Designing an antibody Fv against a bacterial DUF4406 domain protein

The most distinctive residue of this site is a phenylalanine in a target loop, which the starting antibody surrounds with side chains from both of its chains.

The target is a bacterial DUF4406 domain-containing protein: MGGCKIKERIYISGAITGTFDYIDRFAKAQKRLEEQGYSVINPVSVNSAMPNDTSYEEYMEMAFTMLGMCGSIYMLSGWEKSCGANREYGYALAKDKIIIMEEAE

The starting Fv is: VH: QVQLKQSGPGLVQPGGSLSITCTVSGFDSTGLYVHWVRQSPGKGLEWLGVIWREGETYYNTPFTSRLSINKDNSKSQVFFKMNSLQSNDTAIYYCARGPPMHPALIVYWGQGTLVTVSA VL: DIQMTQSPVILSVSPGERVSFSCRASQSVYLSRHWYQQRTNGSPRLLIKYADLVVSGIPSRFSGSGSGTDFTLSINSVESEDIADYYCQQQYNRQITFGAGTKLELK

In silico complex, binder last:
């Protein structure tokens, strides 16, 4: 048996407010990244269980905690219009995370 | 807590126009966006369209030619206008939105505006 | 463009019975399916989000299941306060679609 291979952990970032299909886009990205061998944190999946009175800043605190667990961030195309994704991008830059961009369609 | 309050007249002549203003309070940095949904006895709930935070609009296909949604961010107001109303447009019209991070979960509803199109 | 079929149109039951509401979409979705209750003269109330997640404050007798094109709302023991119209919702392709609704009434 060879040595243990630790999968690179990656956080998916992208626009949620202002989109119709964010669940599908995050899920498709997760599937593609898992097929490439990543261990994926999908914040849409995690957020789905939160009480409806969860605040935006509470979601952002969760997001920074989850992103902090990852060595890489995957930026969905169109992320530049999202305040939350821009905050995550800034955090990733400050923490020297590997930044990967989805190709625009 | 997000609150939506609607104002506008409820009686419309056939062929006339409907205008409803939705005033939104209690939203945070998710910004000003609302969905519009109507309800009639014959059709139940029917999604009409949305205006997003950045001003993009999407309309349900049957309404694209007669529906216009605009907003004023400084007043936290969204303006719904529909033209060419007929009797089958008689319905309760709602503005509505979701909580943070769940924009398509419609949780917060305005009080509704009963719109009657007289024959 | 997208069709949503809710069945049955009317459910007539006695208190304590188990009931199920069916919702079928013409296209598959990734957990973008939600269920709403609407009582007479009330605004719609979200019951189930993302197919099977019961919203906080909703009685435990409500549950949701399904994936792809077929989704189910269930009440394991109907109470008189459950008399309402029930709607499924999905989102995809820049549209939100509601089903036509199922009316729950008492025998």
């Amino acid at each position: 048996m060879g040595g243990c291979k630790i999968k690179e952990r990656i956080y998916i970032s992208g626009a949620i407010t202002g989109t119709f299909d964010y669940i599908d886009r995050f899920a498709k990205a997760q599937k593609r990244l898992e097929e490439q061998g990543y261990s994926v944190i999908n914040p849409v999946s995690v957020n789905s269980a939160m009480p409806n009175d969860t605040s935006y800043e509470e979601y952002m605190e969760m997001a920074f905690t989850m992103l902090g667990m990852c060595g890489s961030i995957y930026m969905l195309s169109g992320w530049e219009k999202s305040c939350g994704a821009n905050r995550e991008y800034g955090y990733a830059l400050a923490k020297d995370k590997i930044i990967i961009m989805e190709e625009a369609e | 807590q997000v609150q939506l309050k609607q104002s506008g007249p409820g009686l419309v002549q056939p062929g006339g126009s409907l205008s409803i203003t939705c005033t939104v309070s209690g939203f945070d940095s998710t910004g000003l966006y609302v969905h519009w949904v109507r309800q009639s006895p014959g059709k139940g709930l029917e999604w009409l369209g949305v205006i997003w935070r950045e001003g993009e609009t999407y309309y349900n296909t049957p309404f694209t030619s007669r529906l216009s949604i605009n907003k004023d961010n400084s007043k936290s107001q969204v303006f719904f206008k529909m033209n060419s109303l007929q009797s089958n447009d008689t319905a309760i019209y709602y503005c509505a939105r979701g909580p943070p991070m769940h924009p398509a979960l419609i949780v917060y509803w305005g009080q509704g505006t009963l719109v009657t199109v007289s024959a | 463009d997208i069709q949503m079929t809710q069945s049955p149109v009317i459910l007539s039951v006695s208190p304590g019975e188990r009931v199920s509401f069916s919702c079928r979409a013409s296209q598959s979705v990734y957990l973008s399916r939600h269920w709403y209750q609407q009582r007479t003269n009330g605004s719609p109330r979200l019951l189930i989000k993302y197919a099977d997640l019961v919203v906080s404050g909703i009685p435990s007798r409500f549950s949701g299941s399904g994936s792809g094109t077929d989704f189910t709302l269930s009440i394991n023991s109907v109470e008189s306060e459950d008399i309402a119209d029930y709607y499924c919702q999905q989102q995809y392709n820049r549209q939100i679609t509601f089903g036509a609704g199922t009316k729950l009434e008492l025998k």

H: and L: mark the antibody's heavy and light chains, unprefixed residues are the target's, and numbering runs sequentially along each chain. The phenylalanine is F20, and the starting design also reaches helical residues such as Y22, N47, Y56 and Y59. All structures and binding effects here are computed, and none is measured. Each trial modifies the incumbent, the best design so far, and is compared with it.

1. H:Y58D/L:Y30E/L:S32L is predicted to leave binding about where it was. H:D58 still touches F20, as the tyrosine did. L:E30 gives up the ring's contact with A27, while L:L32 settles against I23, which the serine only grazed. A hydrophobic gain may offset a hydrophobic loss. The starting design remains the incumbent.

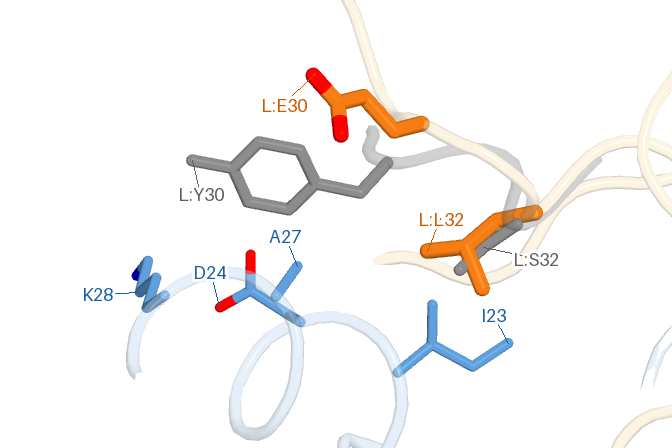
L:Y30E and L:S32L near I23, D24, A27 and K28, with old side chains gray, new ones orange and target residues blue. In every panel, a dashed line is a polar contact in that particular model; only those that persist from model to model count as bonds in the text.

2. H:H102N is predicted to weaken binding, and is dropped. The histidine in CDR-H3 lies against N47 and hydrogen bonds to both its backbone and Y59. Asparagine retains only the Y59 bond, and H:Y58 also leaves F20. The smaller side chain probably cannot span N47 and Y59 as the ring does.

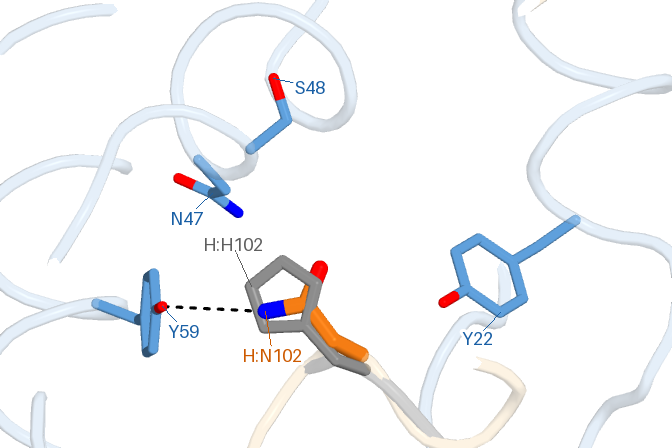
H:H102N with Y22, N47, S48 and Y59.

3. With H:R53F, binding is predicted to strengthen. This CDR-H2 arginine has no consistent partner, whereas phenylalanine rests on T17. H:H35 and H:A104 also meet F20, though L:R94 lets go of it. A compact ring plausibly suits threonine's methyl group better than a flexible, charged chain does. This design becomes the incumbent.

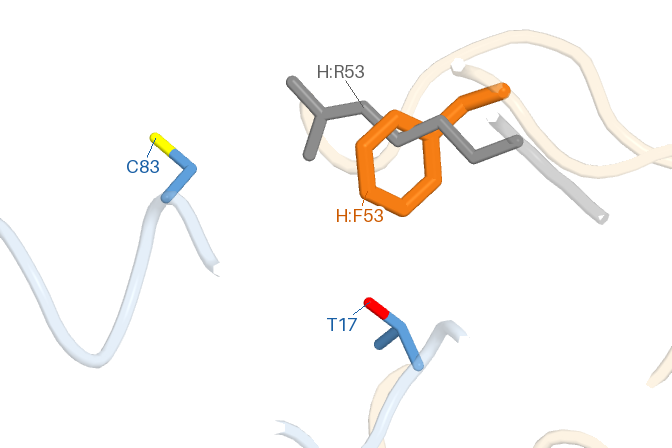
H:R53F with T17 and C83.

4. H:P103E/H:A104P/L:Y30F is predicted to strengthen binding, and all three changes are carried forward. In CDR-H3, H:P104 trades alanine's F20 contact for the Y22 contact that H:P103 made. H:E103 lies along T17 and hydrogen bonds to the G18 backbone, where H:W52 also gains a bond. In CDR-L1, the tyrosine by now only skims I23, but L:F30 covers D24 and A27 and bonds to D24 through its backbone. Either region could account for the gain.

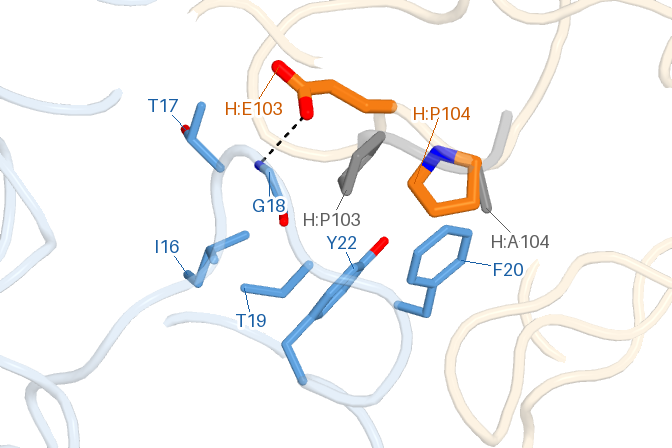
H:P103E and H:A104P beside I16, T17, G18, T19, F20 and Y22.

5. For H:E103P/L:R94N, the prediction is weaker binding, so the incumbent stays. The restored proline contacts I16, F20 and Y22, but the T17 contact goes, as do the bonds from H:E103 and H:W52 to G18. L:N94 bonds to the F20 backbone where arginine leaned on that residue. The added nonpolar contact may be a poor exchange for the G18 bonds, although L:R94N could also contribute.

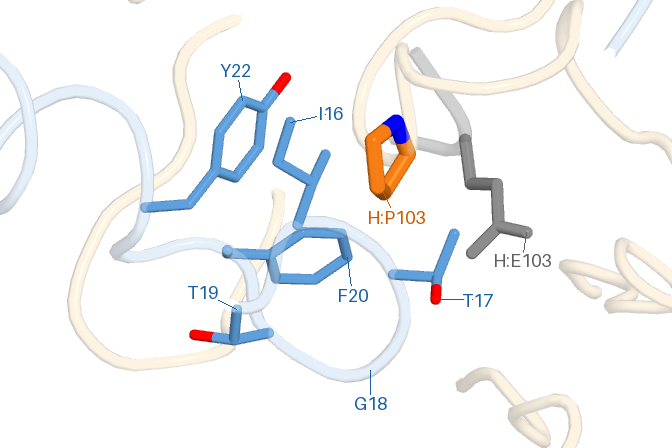
H:E103P beside I16, T17, G18, T19, F20 and Y22.

6. H:M101K/L:R94N is predicted to weaken binding sharply and is discarded. The CDR-H3 methionine fits among I16, Y56 and Y59. Lysine keeps the tyrosines and adds a backbone bond to Y22, but loses I16, and H:E103 switches its bond from G18 to T17. L:N94 touches F20, as arginine did. A charge in this hydrophobic spot is a plausible cost, though neither change is tested alone.

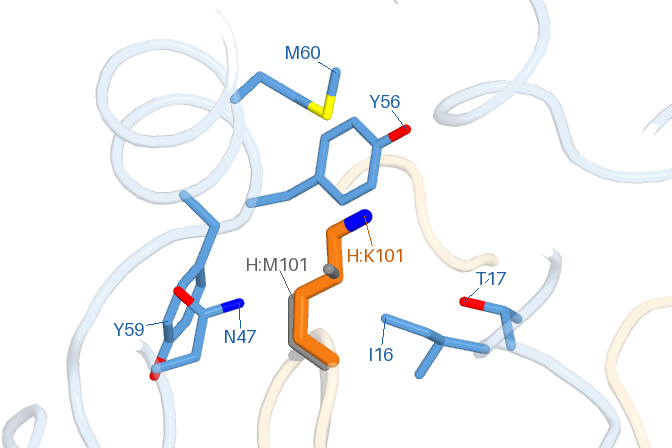
H:M101K among I16, T17, N47, Y56, Y59 and M60.

7. Binding is predicted to weaken with H:H102Q/L:F30V/L:I96N. Glutamine preserves the histidine's hydrogen bonds to N47 and Y59 but not its close fit against them. L:V30 loses A27 and only brushes D24, and L:N96 largely withdraws from F20. Each change gives up packing, which suggests that hydrogen bonds alone are not enough here. None is kept.

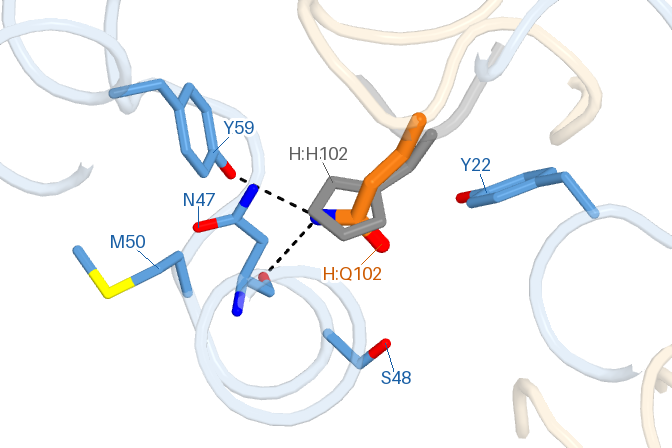
H:H102Q with Y22, N47, S48, M50 and Y59.

8. L:F30N/L:Q91S is predicted to weaken binding, leaving the incumbent in place. L:N30 hydrogen bonds to D24 but lacks the ring's coverage of D24 and A27. In CDR-L3, L:Q91 lies against Y22 and I23 and bonds to Y22 and the F20 backbone, while serine hardly reaches F20. Both small polar replacements probably leave too much surface uncovered.

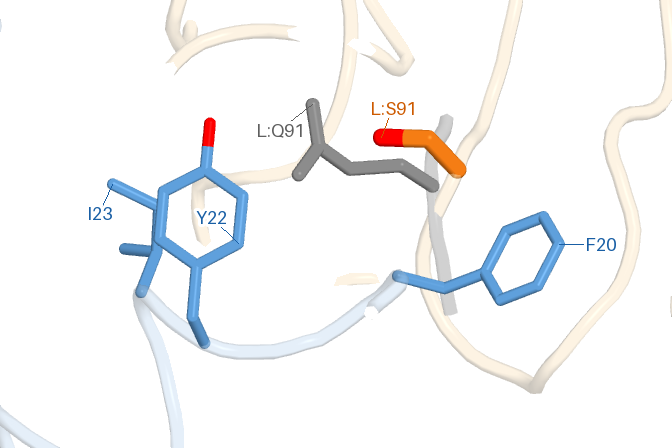
L:Q91S with F20, Y22 and I23.

9. H:D28V/H:P99V/L:S32Y brings a large predicted weakening of binding and is rejected. H:V28 loses the aspartate's bond to the Y56 backbone, H:V99 keeps the proline's N52 contact, and L:Y32 reaches I23, which serine scarcely touched. Elsewhere, H:W52 and H:E103 lose their G18 bonds. The bulky tyrosine or the loss of proline's rigidity might shift the fit, but the causes cannot be separated.

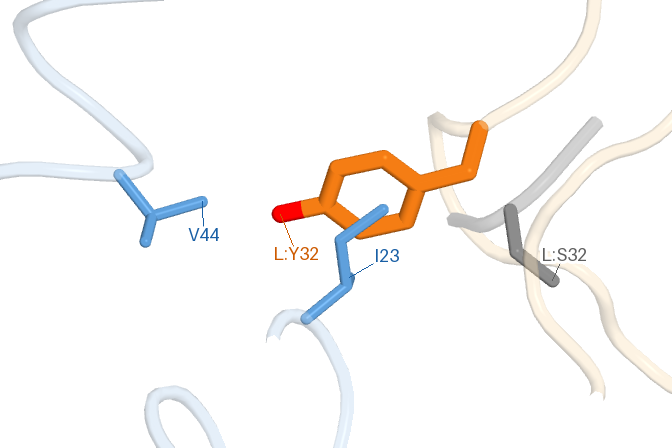
L:S32Y with I23 and V44.

10. H:S29A/L:V55R is predicted to weaken binding greatly, so neither change survives. H:S29 has only glancing contact with Y56 and E57, which alanine loses, and L:R55 is as marginal at N52 as valine was. These local contacts do not explain so large an effect. Farther off, the bonds from H:E103 to G18 and from L:Y50 to Y22 disappear, hinting at an indirect shift.

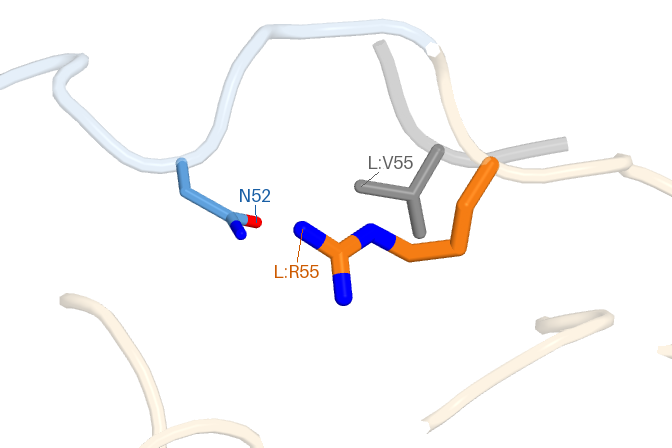
L:V55R with N52.

11. L:Y50M/L:Q91V is predicted to strengthen binding, and the pair enters the incumbent. In CDR-L2, L:M50 keeps the tyrosine's I23 contact but drops S48 and the bond to Y22. L:V91 gives up glutamine's bonds and its hold on Y22 and I23 to sit against F20. Y22 now bonds to the H:M101 backbone and to H:H102, which leaves Y59. The glutamine is thus replaceable in this setting, perhaps because valine offers F20 a nonpolar surface that serine could not.

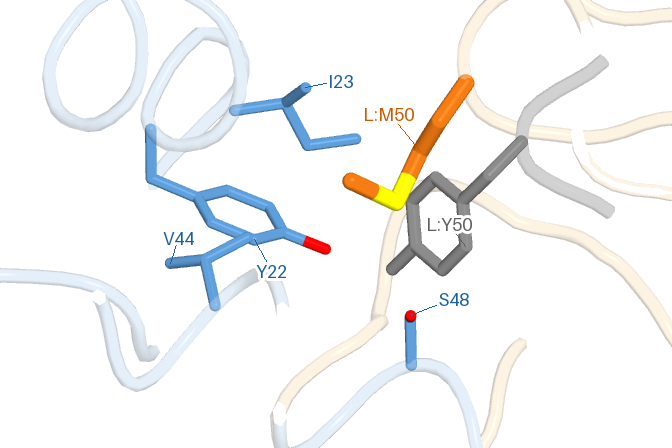
L:Y50M with Y22, I23, V44 and S48.

12. H:T30S/L:I96T makes no appreciable difference to predicted binding, and the incumbent stands. H:S30 retains just a trace of threonine's contact with Y56, and L:T96 loses isoleucine's contact with F20, while H:P100 picks up S55. Both lost contacts seem dispensable, so L:I96N may not have been the main problem in trial 7.

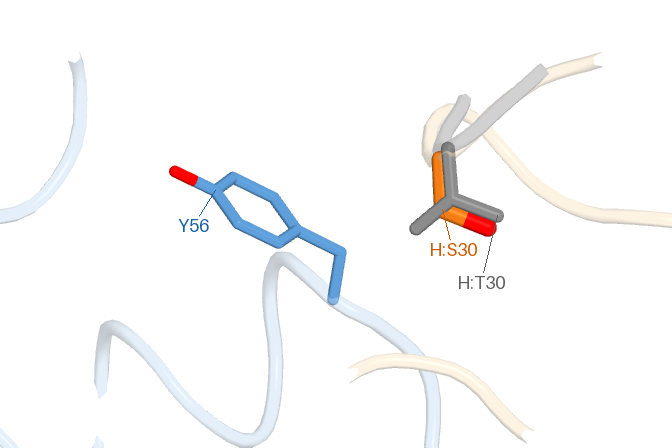
H:T30S with Y56.

13. Under H:Y58F/H:P100S, binding is predicted to weaken severely, and both changes are dropped. H:F58 stays on F20 as tyrosine did. H:P100 nests against Y56 and Y59, whereas serine only skims the stretch from T54 to Y59. The proline is the likelier cause, since its ring complements aromatic faces and stiffens CDR-H3, but the missing H:Y58 hydroxyl is not ruled out.

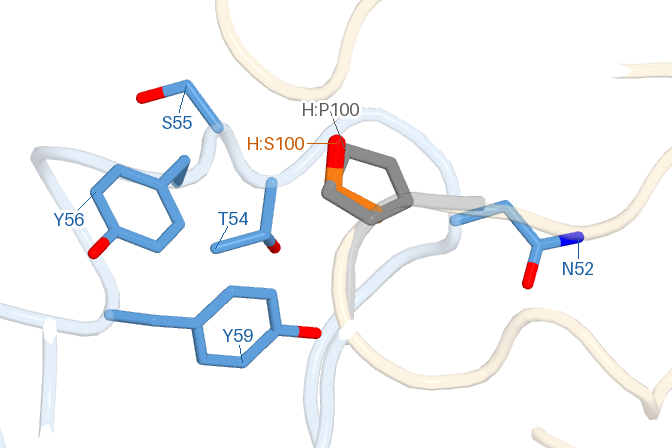
H:P100S with N52, T54, S55, Y56 and Y59.

14. H:E103F is predicted to weaken binding by a wide margin, so glutamate stays. Phenylalanine keeps T17, adds I16 and bonds to Y22 through its backbone, but its ring cannot replace the bond to G18. H:H102 also swaps Y22 for Y59. Together with trial 5, this single change suggests that the exposed loop backbone prefers a hydrogen bond acceptor to more hydrophobic surface.

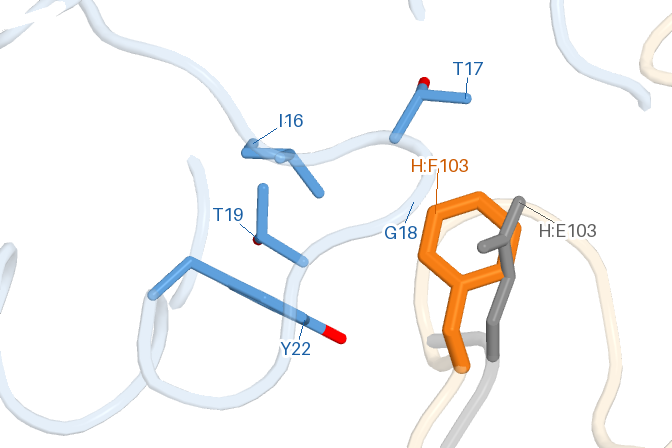
H:E103F beside I16, T17, G18, T19 and Y22.

15. H:W52L/L:V29I/L:L31D is predicted to weaken binding substantially and is not adopted. H:L52 touches G18, T19 and F20 but has no counterpart to tryptophan's ring NH for bonding to G18. L:I29 loses valine's faint D24 contact. L:D31 loses leucine's A27 contact and backbone bond to D24, and L:F30 loses its D24 bond too. Repulsion between L:D31 and D24 may compound the loss at G18.

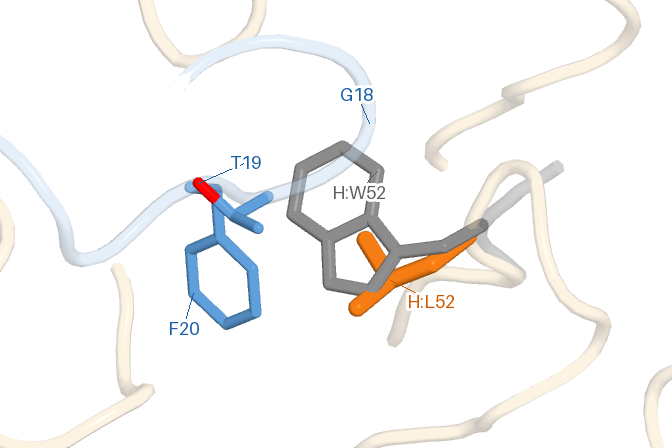
H:W52L with G18, T19 and F20, with the old binder laid onto the new pose.

The best design overall comes from trial 11. It carries H:R53F/H:P103E/H:A104P/L:Y30F/L:Y50M/L:Q91V and is predicted to bind far more strongly than the start, with a confidently modelled interface.

Its sequence is: VH: QVQLKQSGPGLVQPGGSLSITCTVSGFDSTGLYVHWVRQSPGKGLEWLGVIWFEGETYYNTPFTSRLSINKDNSKSQVFFKMNSLQSNDTAIYYCARGPPMHEPLIVYWGQGTLVTVSA VL: DIQMTQSPVILSVSPGERVSFSCRASQSVFLSRHWYQQRTNGSPRLLIKMADLVVSGIPSRFSGSGSGTDFTLSINSVESEDIADYYCQQVYNRQITFGAGTKLELK

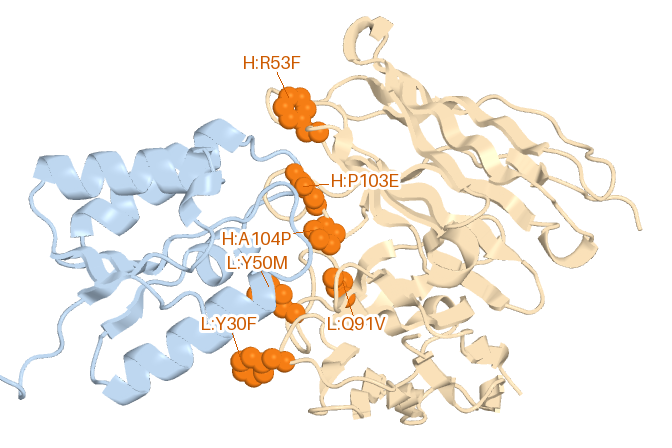
The final complex, with the target pale blue, the binder pale orange and side chains that differ from the start as orange spheres.

The predictions favor a largely nonpolar enclosure for F20, built from H:W47, H:V50, H:W52, H:Y58 and L:V91, with some latitude at L:I96. Next to it, they favor hydrogen bonds to the G18 backbone from H:W52 and H:E103. Phenylalanine at H:53 helps, although its T17 contact does not persist in the final model.

In CDR-H3, the favored arrangement is a rigid H:P100 and an uncharged H:M101 against Y56 and Y59, the H:H102 ring at N47, and H:P104 on Y22. On the light chain, it is hydrophobic L:F30 and L:L31 over A27, with their backbones bonded to D24, and L:M50 on I23.

The clearest things to avoid, each tested alone, are asparagine at H:102 and phenylalanine at H:103. Combined changes also argue against a charge at H:101 or L:31, serine at H:100, and small replacements for L:F30. Extra hydrophobic contact is no sure gain: designs that add it while losing H:E103's bond to G18 are predicted to bind more weakly.